Side-chain replacements in a minibinder against an IS200-like transposase domain

A threonine just past the end of a strand stood out at the target site, where three side chains of the starting binder formed hydrogen bonds to it. The target was a transposase IS200-like domain-containing protein from Lysinibacillus, possibly one domain of it, and the binder was a 94-residue minibinder.

Target sequence: MENLNEPIQVIYYIVFVTRYKRAIFADKEATDLVKSALSNTQEKGILQINSLDIGDCYINLVCNCEPSKSPNQIVSILKRASYQAILKKMPSLNSLWARNVILRTFPISSNELDDFLMTIKRRG

Starting binder sequence: SKREKNYEKLLDRILNFDLDKLEKKADKYLEKEKKAGKLKDGYIYYDIGENILKKLKKSGKKGKKIEKIAERIAKKYGISPSKVIETFIHVAFQ

Structure prediction before any mutation:
């Protein structure tokens, strides 16, 4: 049963795809580093990750965030934390994520995820 | 639904905000984003601003004033009115 007096929160459905669709997260250590880093971005009442699905070249997550944080701020927080974590394993990596993201307030279907992945170029 | 309830709360916050203050706060925020190189939003999909903009069009004279302010700021920074509306939301809750 929801508490009707809770502070306003916005639910975001977010997808990040690795640059060139590199299979970074086929490596368990890379996956664990990013899971930990994303978990550490959480602040009660400010940003909480409700679900996290990590594929070989993408992260698909759902979070709640206070309205005072902009989409750009949320994306920056999450991308920066995950990139800094991956640098511990891959210190010469110039970028982790493709620039394009999905961020919206309603669910992303598996077909939409697949379509989005097809828009991201592989390394030539 | 909870999503629609949240949109109503966001809309109410903007509709009841001091318009001069809202414009000044949004301008200050967008100038900061411009200096940081984060102003362009062509690769990030933002649907909150679009939904609130639609609701503002149905919110009478106050809604039309806010929409016109958003259009002016959008033109000033070369961004969409929906991004300006999202900026209004974020600065109104600061």
């Amino acid at each position: 049963m929801e508490n009707l007096n809770e502070p306003i929160q916005v639910i975001y459905y977010i997808v990040f795809v690795t640059r060139y669709k590199r299979a970074i997260f086929a490596d368990k250590e890379a996956t664990d580093l990013v899971k930990s880093a994303l978990s550490n971005t959480q602040e009660k009442g400010i940003l909480q990750i409700n679900s996290l699905d990590i594929g070989d070249c993408y992260i698909n997550l759902v979070c709640n965030c206070e309205p005072s944080k902009s989409p750009n701020q949320i994306v920056s927080i999450l991308k920066r934390a995950s990139y800094q974590a991956i640098l511990k394993k891959m210190p010469s990596l110039n970028s982790l994520w493709a620039r394009n993201v999905i961020l919206r307030t309603f669910p992303i279907s598996s077909n939409e995820l697949d379509d989005f992945l097809m828009t991201i170029k592989r390394r030539g | 639904s909870k999503r629609e309830k949240n949109y109503e709360k966001l809309l109410d916050r903007i509709l009841n905000f001091d318009l001069d203050k809202l414009e000044k706060k949004a301008d200050k925020y967008l100038e900061k984003e411009k200096k940081a190189g984060k102003l362009k939003d062509g690769y990030i999909y933002y649907d909150i601003g679009e939904n609130i903009l639609k609701k503002l069009k149905k919110s009478g004279k106050k809604g039309k004033k806010i929409e016109k302010i958003a259009e002016r700021i959008a033109k000033k920074y070369g961004i969409s009115p929906s991004k300006v509306i999202e900026t209004f939301i974020h600065v109104a809750f600061q």

All structures and binding effects were computed, and would need testing by experiment. Each candidate was made from and compared with the parent sequence, meaning the best design up to that point. Replacements always refer to the binder, and a candidate was carried forward only where stated.

(1) Y43L/H90Q was predicted to bind worse than the starting design. Binder Tyr43 had rested against target Arg99 and Asn100, while His90, in the fifth helix, had hydrogen-bonded to the backbone of target Pro67, Lys69 and Ser70. The candidate could not be placed reliably on the target. Both positions had lost a flat ring, and either loss could have been responsible.

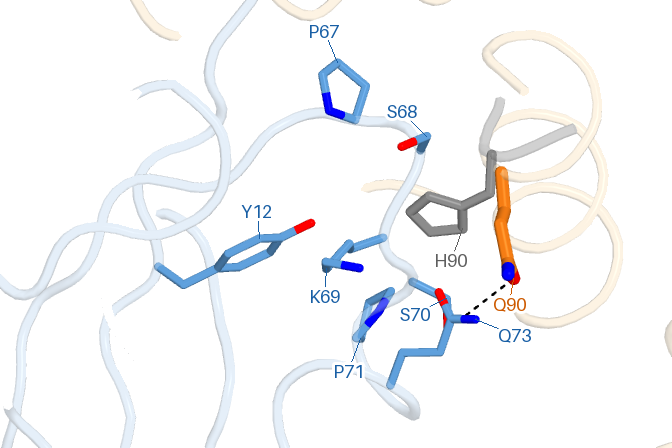
H90Q with the old side chain in gray, the new one in orange, and target residues including Pro67 to Pro71 in blue. Throughout, dashed lines are the polar contacts of just the one model drawn; the description keeps to bonds found in a majority of the models.

(2) D47L was predicted to be severely damaging. Asp47, in the binder's third helix, had lain against target Arg104 and hydrogen-bonded to both the side chain and backbone of Thr105. No dependable binding mode emerged with leucine, which is similar in size but cannot accept hydrogen bonds. This suggested that the position needed polar atoms.

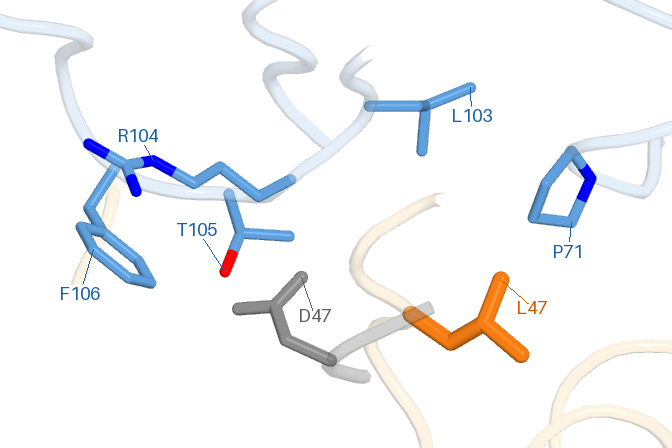
D47L near target Leu103, Arg104, Thr105 and Phe106.

(3) With N6Q/Q94M, predicted binding was essentially unchanged, and the parent sequence was retained. The longer amide of binder Gln6 kept the hydrogen bond that asparagine had made to the backbone of target Gln9. The terminal Met94 only grazed target Ser68, as glutamine had. Binder His90 lost its packing against Ser68 at no evident net cost.

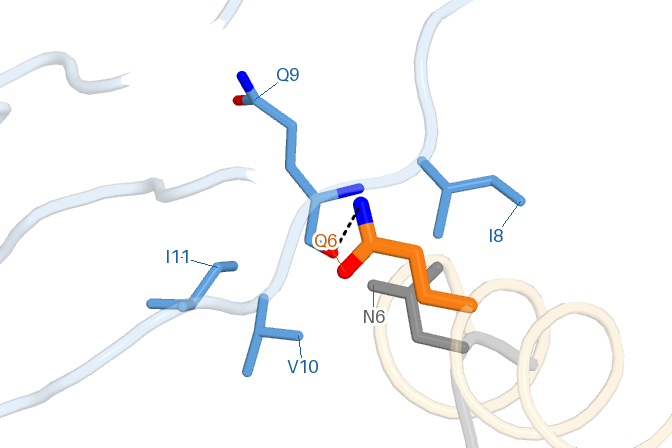
N6Q beside target Ile8, Gln9, Val10 and Ile11.

(4) R3H/Y7L ranked worse. Arg3 and Tyr7, in the binder's first helix, had each hydrogen-bonded to target Thr105, and Arg3 had also lain against Phe106. Histidine has a shorter reach than arginine and leucine lacks a hydroxyl, so both bonds may have been lost, although the modelled complex was too uncertain to show this.

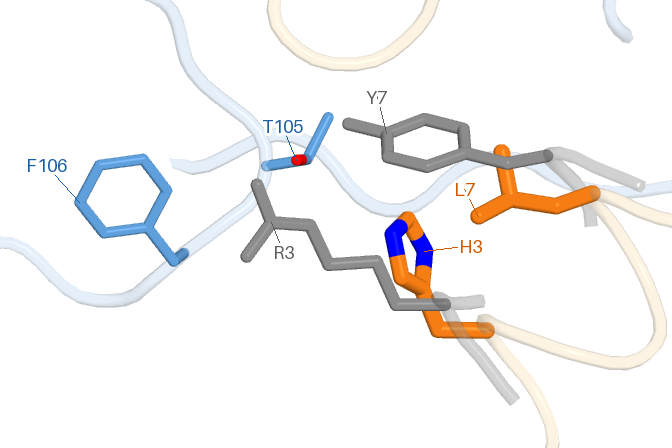
R3H and Y7L near target Thr105 and Phe106.

(5) Predicted binding was greatly reduced by I89P/Q94P. Binder Ile89 and Gln94 had made only marginal contact with target Pro67 and Ser68, respectively, so the old contacts did not explain the size of the loss, and the new ones were unresolved. Proline lacks a backbone NH, and at position 89 it may have distorted the helix carrying His90 and Phe93.

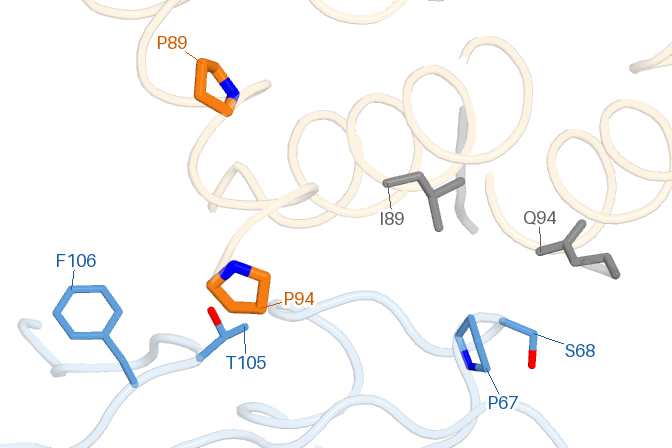
I89P and Q94P, laid onto the earlier design's pose, with target Pro67, Ser68, Thr105 and Phe106.

(6) E33K/H90E was inferior by the score and gave no reliable arrangement of the two chains. Glu33, in the binder's second helix, had hydrogen-bonded to target Asn72, and lysine reversed its charge. Glutamate at binder position 90 cannot normally donate a hydrogen bond, so it probably suited the target's backbone carbonyls less well than histidine. The two effects were not separated.

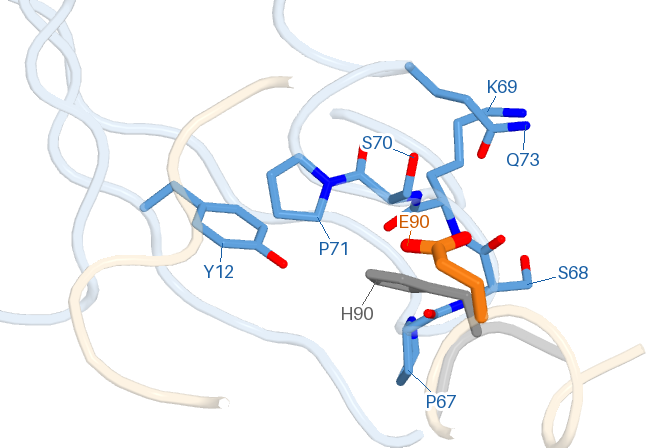
H90E, laid onto the earlier design's pose, with target Tyr12, Pro67 to Pro71, and Gln73.

(7) The R3K/D47Q candidate was predicted to bind worse, and its position on the target was uncertain. Both original residues had hydrogen-bonded to target Thr105. Lysine kept a positive charge but lacked arginine's broad donor group, while glutamine was longer than aspartate and neutral. Polarity alone thus appeared insufficient at one or both positions.

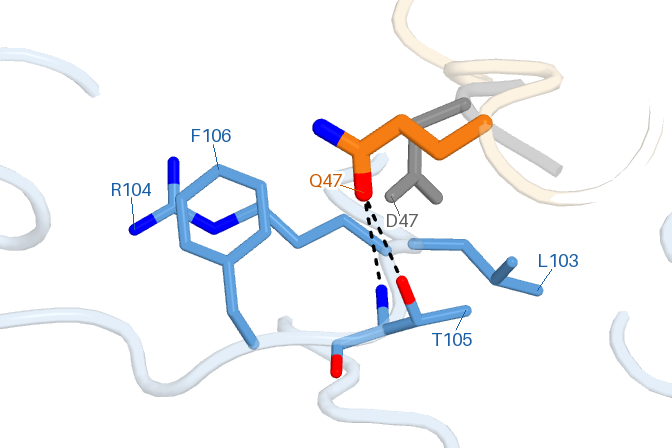
D47Q near target Leu103 through Phe106.

(8) I48E ranked far worse. Ile48, in the binder's third helix, had packed against target Tyr12 and Thr105. The candidate yielded no trustworthy complex, plausibly because a carboxylate in this largely nonpolar contact would have to shed water with little compensation.

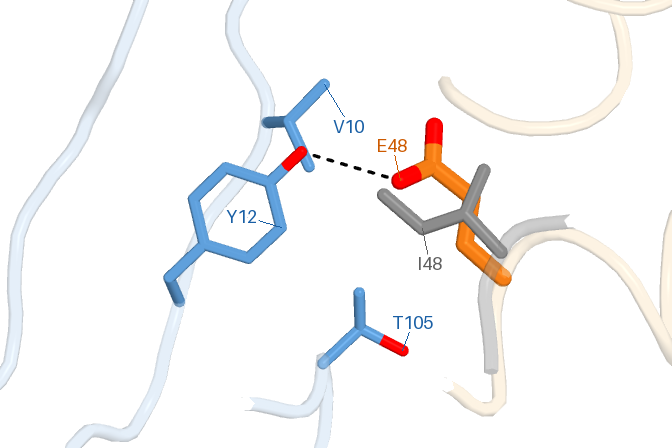
I48E facing target Val10, Tyr12 and Thr105.

(9) Y45V was predicted to be advantageous and became the parent sequence. Like tyrosine, valine at this binder loop position packed against target Arg104, and its backbone now hydrogen-bonded to that of Leu103. Neighbouring Ile44 gained contacts with target Pro71 and Leu103, while binder Glu86 drew away from Pro71. The gain may have reflected closer seating of the loop along the target strand more than any contact specific to valine.

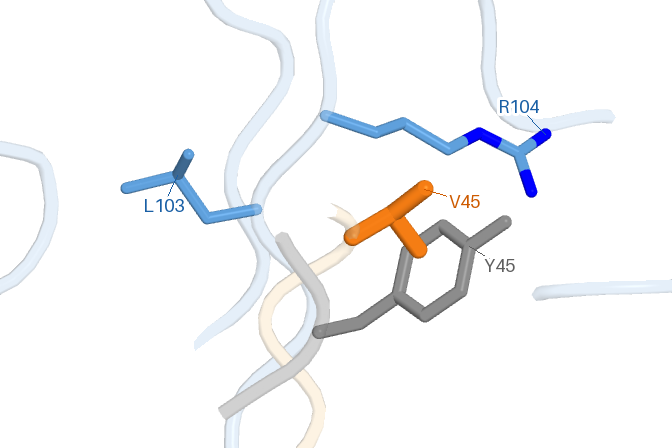
Y45V beside target Leu103 and Arg104.

(10) L10S/Y43L sharply reduced predicted binding and left no credible placement of the binder. In the parent sequence, Leu10 of the first helix had covered target Ile8 and Pro67, and Tyr43 had lain against target Asn100 and Phe116. Serine removed most of one hydrophobic side chain, and leucine removed an aromatic ring. Both candidates containing Y43L had ranked lower, but neither tested it alone.

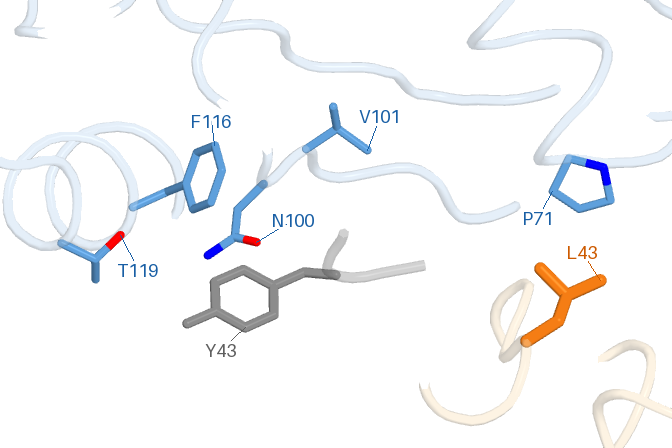
Y43L, laid onto the earlier design's pose, with target Pro71, Asn100, Val101, Phe116 and Thr119.

(11) Y29I/E33L was markedly inferior by the score. Tyr29 and Glu33, one turn apart in the binder's second helix, had hydrogen-bonded to target Ser70 and Asn72, respectively. The new contacts could not be established, but neither aliphatic side chain could supply such bonds. This polar patch of the target probably required polar partners.

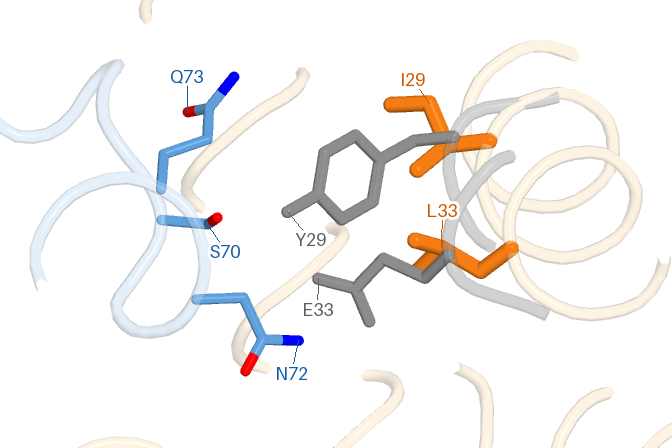
Y29I and E33L near target Ser70, Asn72 and Gln73.

(12) Predicted binding was reduced by I44V/F93W. Binder Ile44 had packed against target Pro71, Val101 and Leu103, whereas valine, one carbon smaller, merely brushed Leu103. Trp93 kept phenylalanine's contacts with target Ile8, Pro67 and Ser68 and added Glu66, but binder Leu10 lost contact with Ile8. Poorer filling at position 44 was a plausible cause, although the larger ring may have contributed.

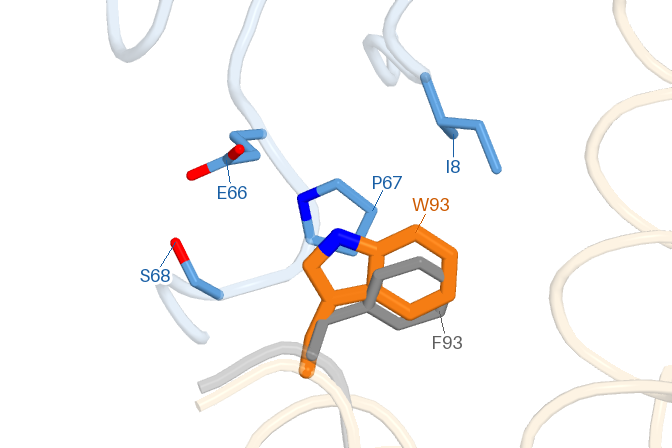
F93W against target Ile8, Glu66, Pro67 and Ser68.

(13) N6Q/D41I greatly improved predicted binding, and both replacements were carried forward. Binder Gln6 again preserved the bond to the backbone of target Gln9. In the binder loop, Asp41 had scarcely reached target Asn72 and Arg99, whereas isoleucine packed against Arg99, whose long side chain offers nonpolar surface as well as charge. New hydrogen bonds joined the backbone of binder Gly37 to target Arg99, and that of Gly42 to Asn100 and Val101. D41I was the likelier source of the gain, since N6Q had appeared in a neutral candidate, but it was not tested alone.

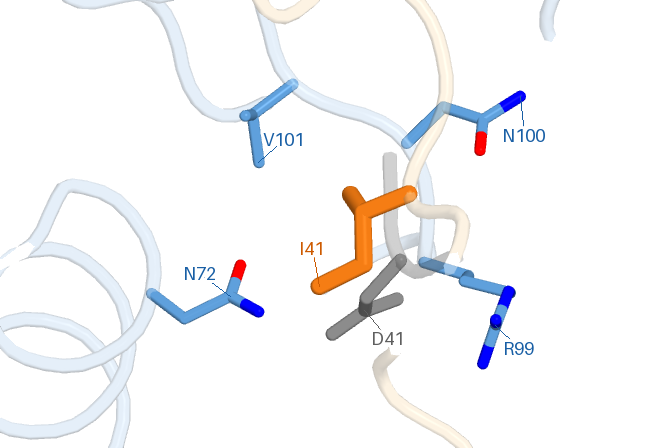
D41I with target Asn72, Arg99, Asn100 and Val101.

(14) V45Y/E86Q was superior by the score and became the parent sequence. The restored binder Tyr45 kept both the backbone bond to target Leu103 and the packing against Arg104, so neither required valine. Gln86, in the fifth helix, lightly touched target Tyr12 and Pro71, where glutamate had grazed only Pro71. Binder His90 exchanged its Ser68 contacts for bonds to the backbone of Pro67 and Lys69 and packing against Pro71, while Tyr43 left target Asn100. Removing the charge at position 86 may have helped His90 settle, although the replacements were not separated.

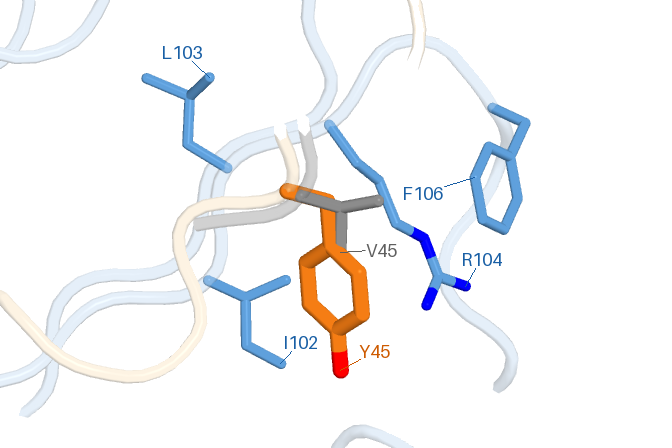
V45Y alongside target Ile102, Leu103, Arg104 and Phe106.

(15) I48T was predicted to bind far worse. Binder Ile48 had packed against target Val10 and Thr105, and the smaller, more polar threonine made only faint contact with either. Binder Tyr29 also lost its packing against target Gln73. Together with I48E, this pointed to a need for hydrophobic bulk at position 48.

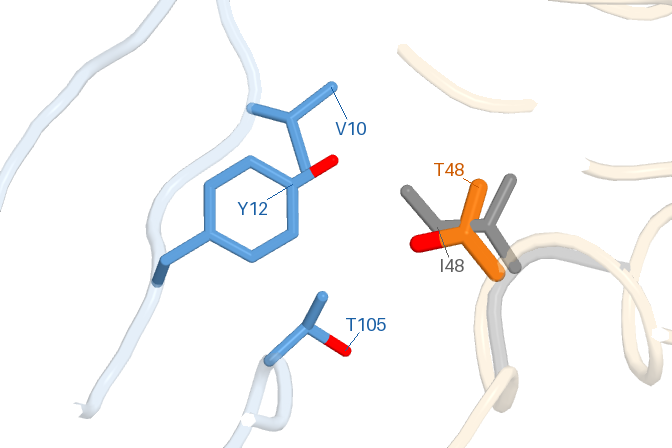
I48T near target Val10, Tyr12 and Thr105.

(16) G42A/I44T ranked much worse. Binder Ala42 lost glycine's backbone bonds to target Asn100 and Val101, perhaps because the loop needed a conformation that favors glycine. Thr44 hydrogen-bonded to the Val101 backbone but gave up isoleucine's packing against Pro71, Val101 and Leu103. Elsewhere, binder Tyr7 replaced Arg3 in bonding to target Thr105, and binder Leu10 and Tyr29 lost packing. The new polar contacts apparently did not offset these losses.

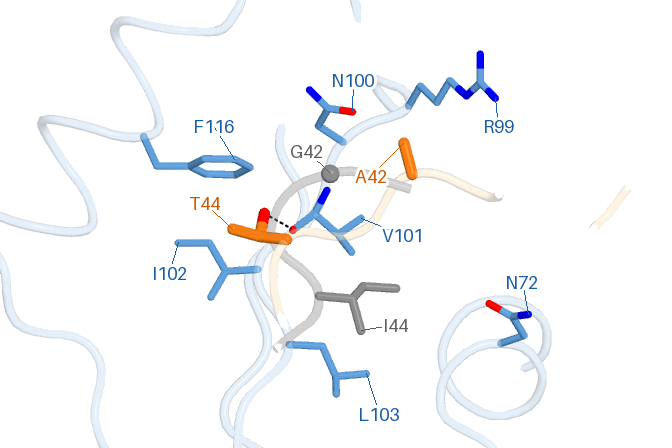
G42A and I44T with target Asn72, Arg99 through Leu103, and Phe116.

(17) Y45A was predicted to be tolerated, with no clear gain, so the parent sequence was retained. Even alanine kept the backbone bond to target Leu103 and the packing against Arg104. Binder position 45 therefore seemed to act mainly through its backbone, with little need for the ring.

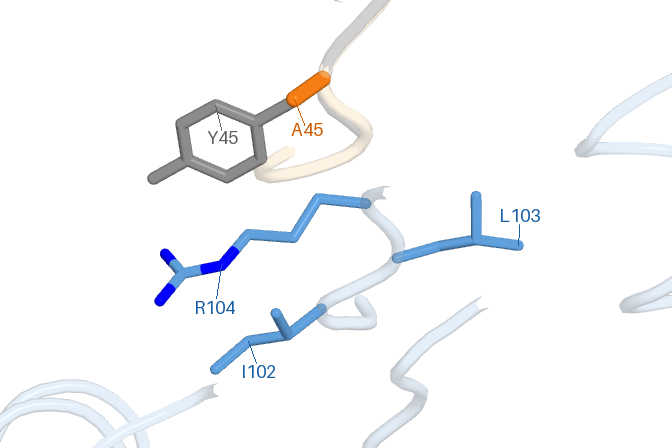
Y45A beside target Ile102, Leu103 and Arg104.

The best design was candidate 14, which differed from the start by N6Q/D41I/E86Q. It ranked far better than the starting design, and its interface was predicted with confidence.

Final binder sequence: SKREKQYEKLLDRILNFDLDKLEKKADKYLEKEKKAGKLKIGYIYYDIGENILKKLKKSGKKGKKIEKIAERIAKKYGISPSKVIQTFIHVAFQ

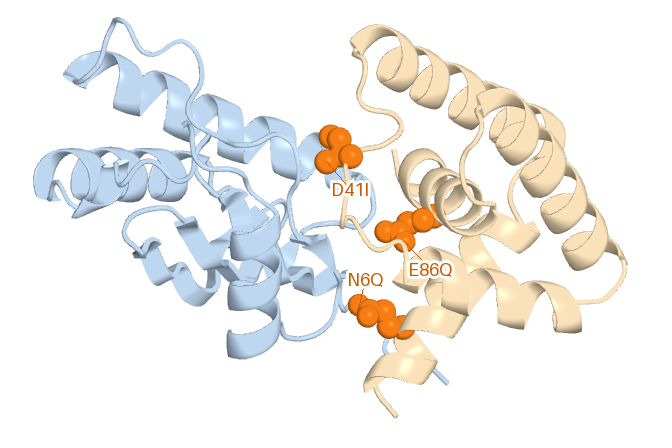
The final complex, with the target in pale blue, the binder in pale orange, and side chains that differ from the start as orange spheres.

The predictions favored a binder loop whose backbone paired with target Val101 and Leu103, followed by a helix presenting Asp47 and Ile48. The clearest requirements, each supported by replacements made alone, were a short hydrogen-bond acceptor at position 47 for target Thr105 and a bulky aliphatic side chain at position 48 beside target Val10. Paired replacements suggested hydrophobic packing from Ile41 against target Arg99, glycine at 42, an aromatic ring at 43 near target Phe116, and isoleucine at 44 against target Pro71, Val101 and Leu103. Position 45 accepted tyrosine, valine or alanine.

Around this core, and also on paired evidence, the predictions favored keeping binder Arg3 near target Thr105, polar Tyr29 and Glu33 opposite target Ser70 and Asn72, and His90 against the backbone of the target's Pro67 loop. Binder Leu10 and Phe93 provided nonpolar cover for target Ile8, and the best design had a neutral amide at position 86. The changes to avoid were polar or smaller side chains at the hydrophobic contacts of positions 10, 44 and 48, aliphatic residues in place of hydrogen-bonding side chains, and probably proline within the fifth helix.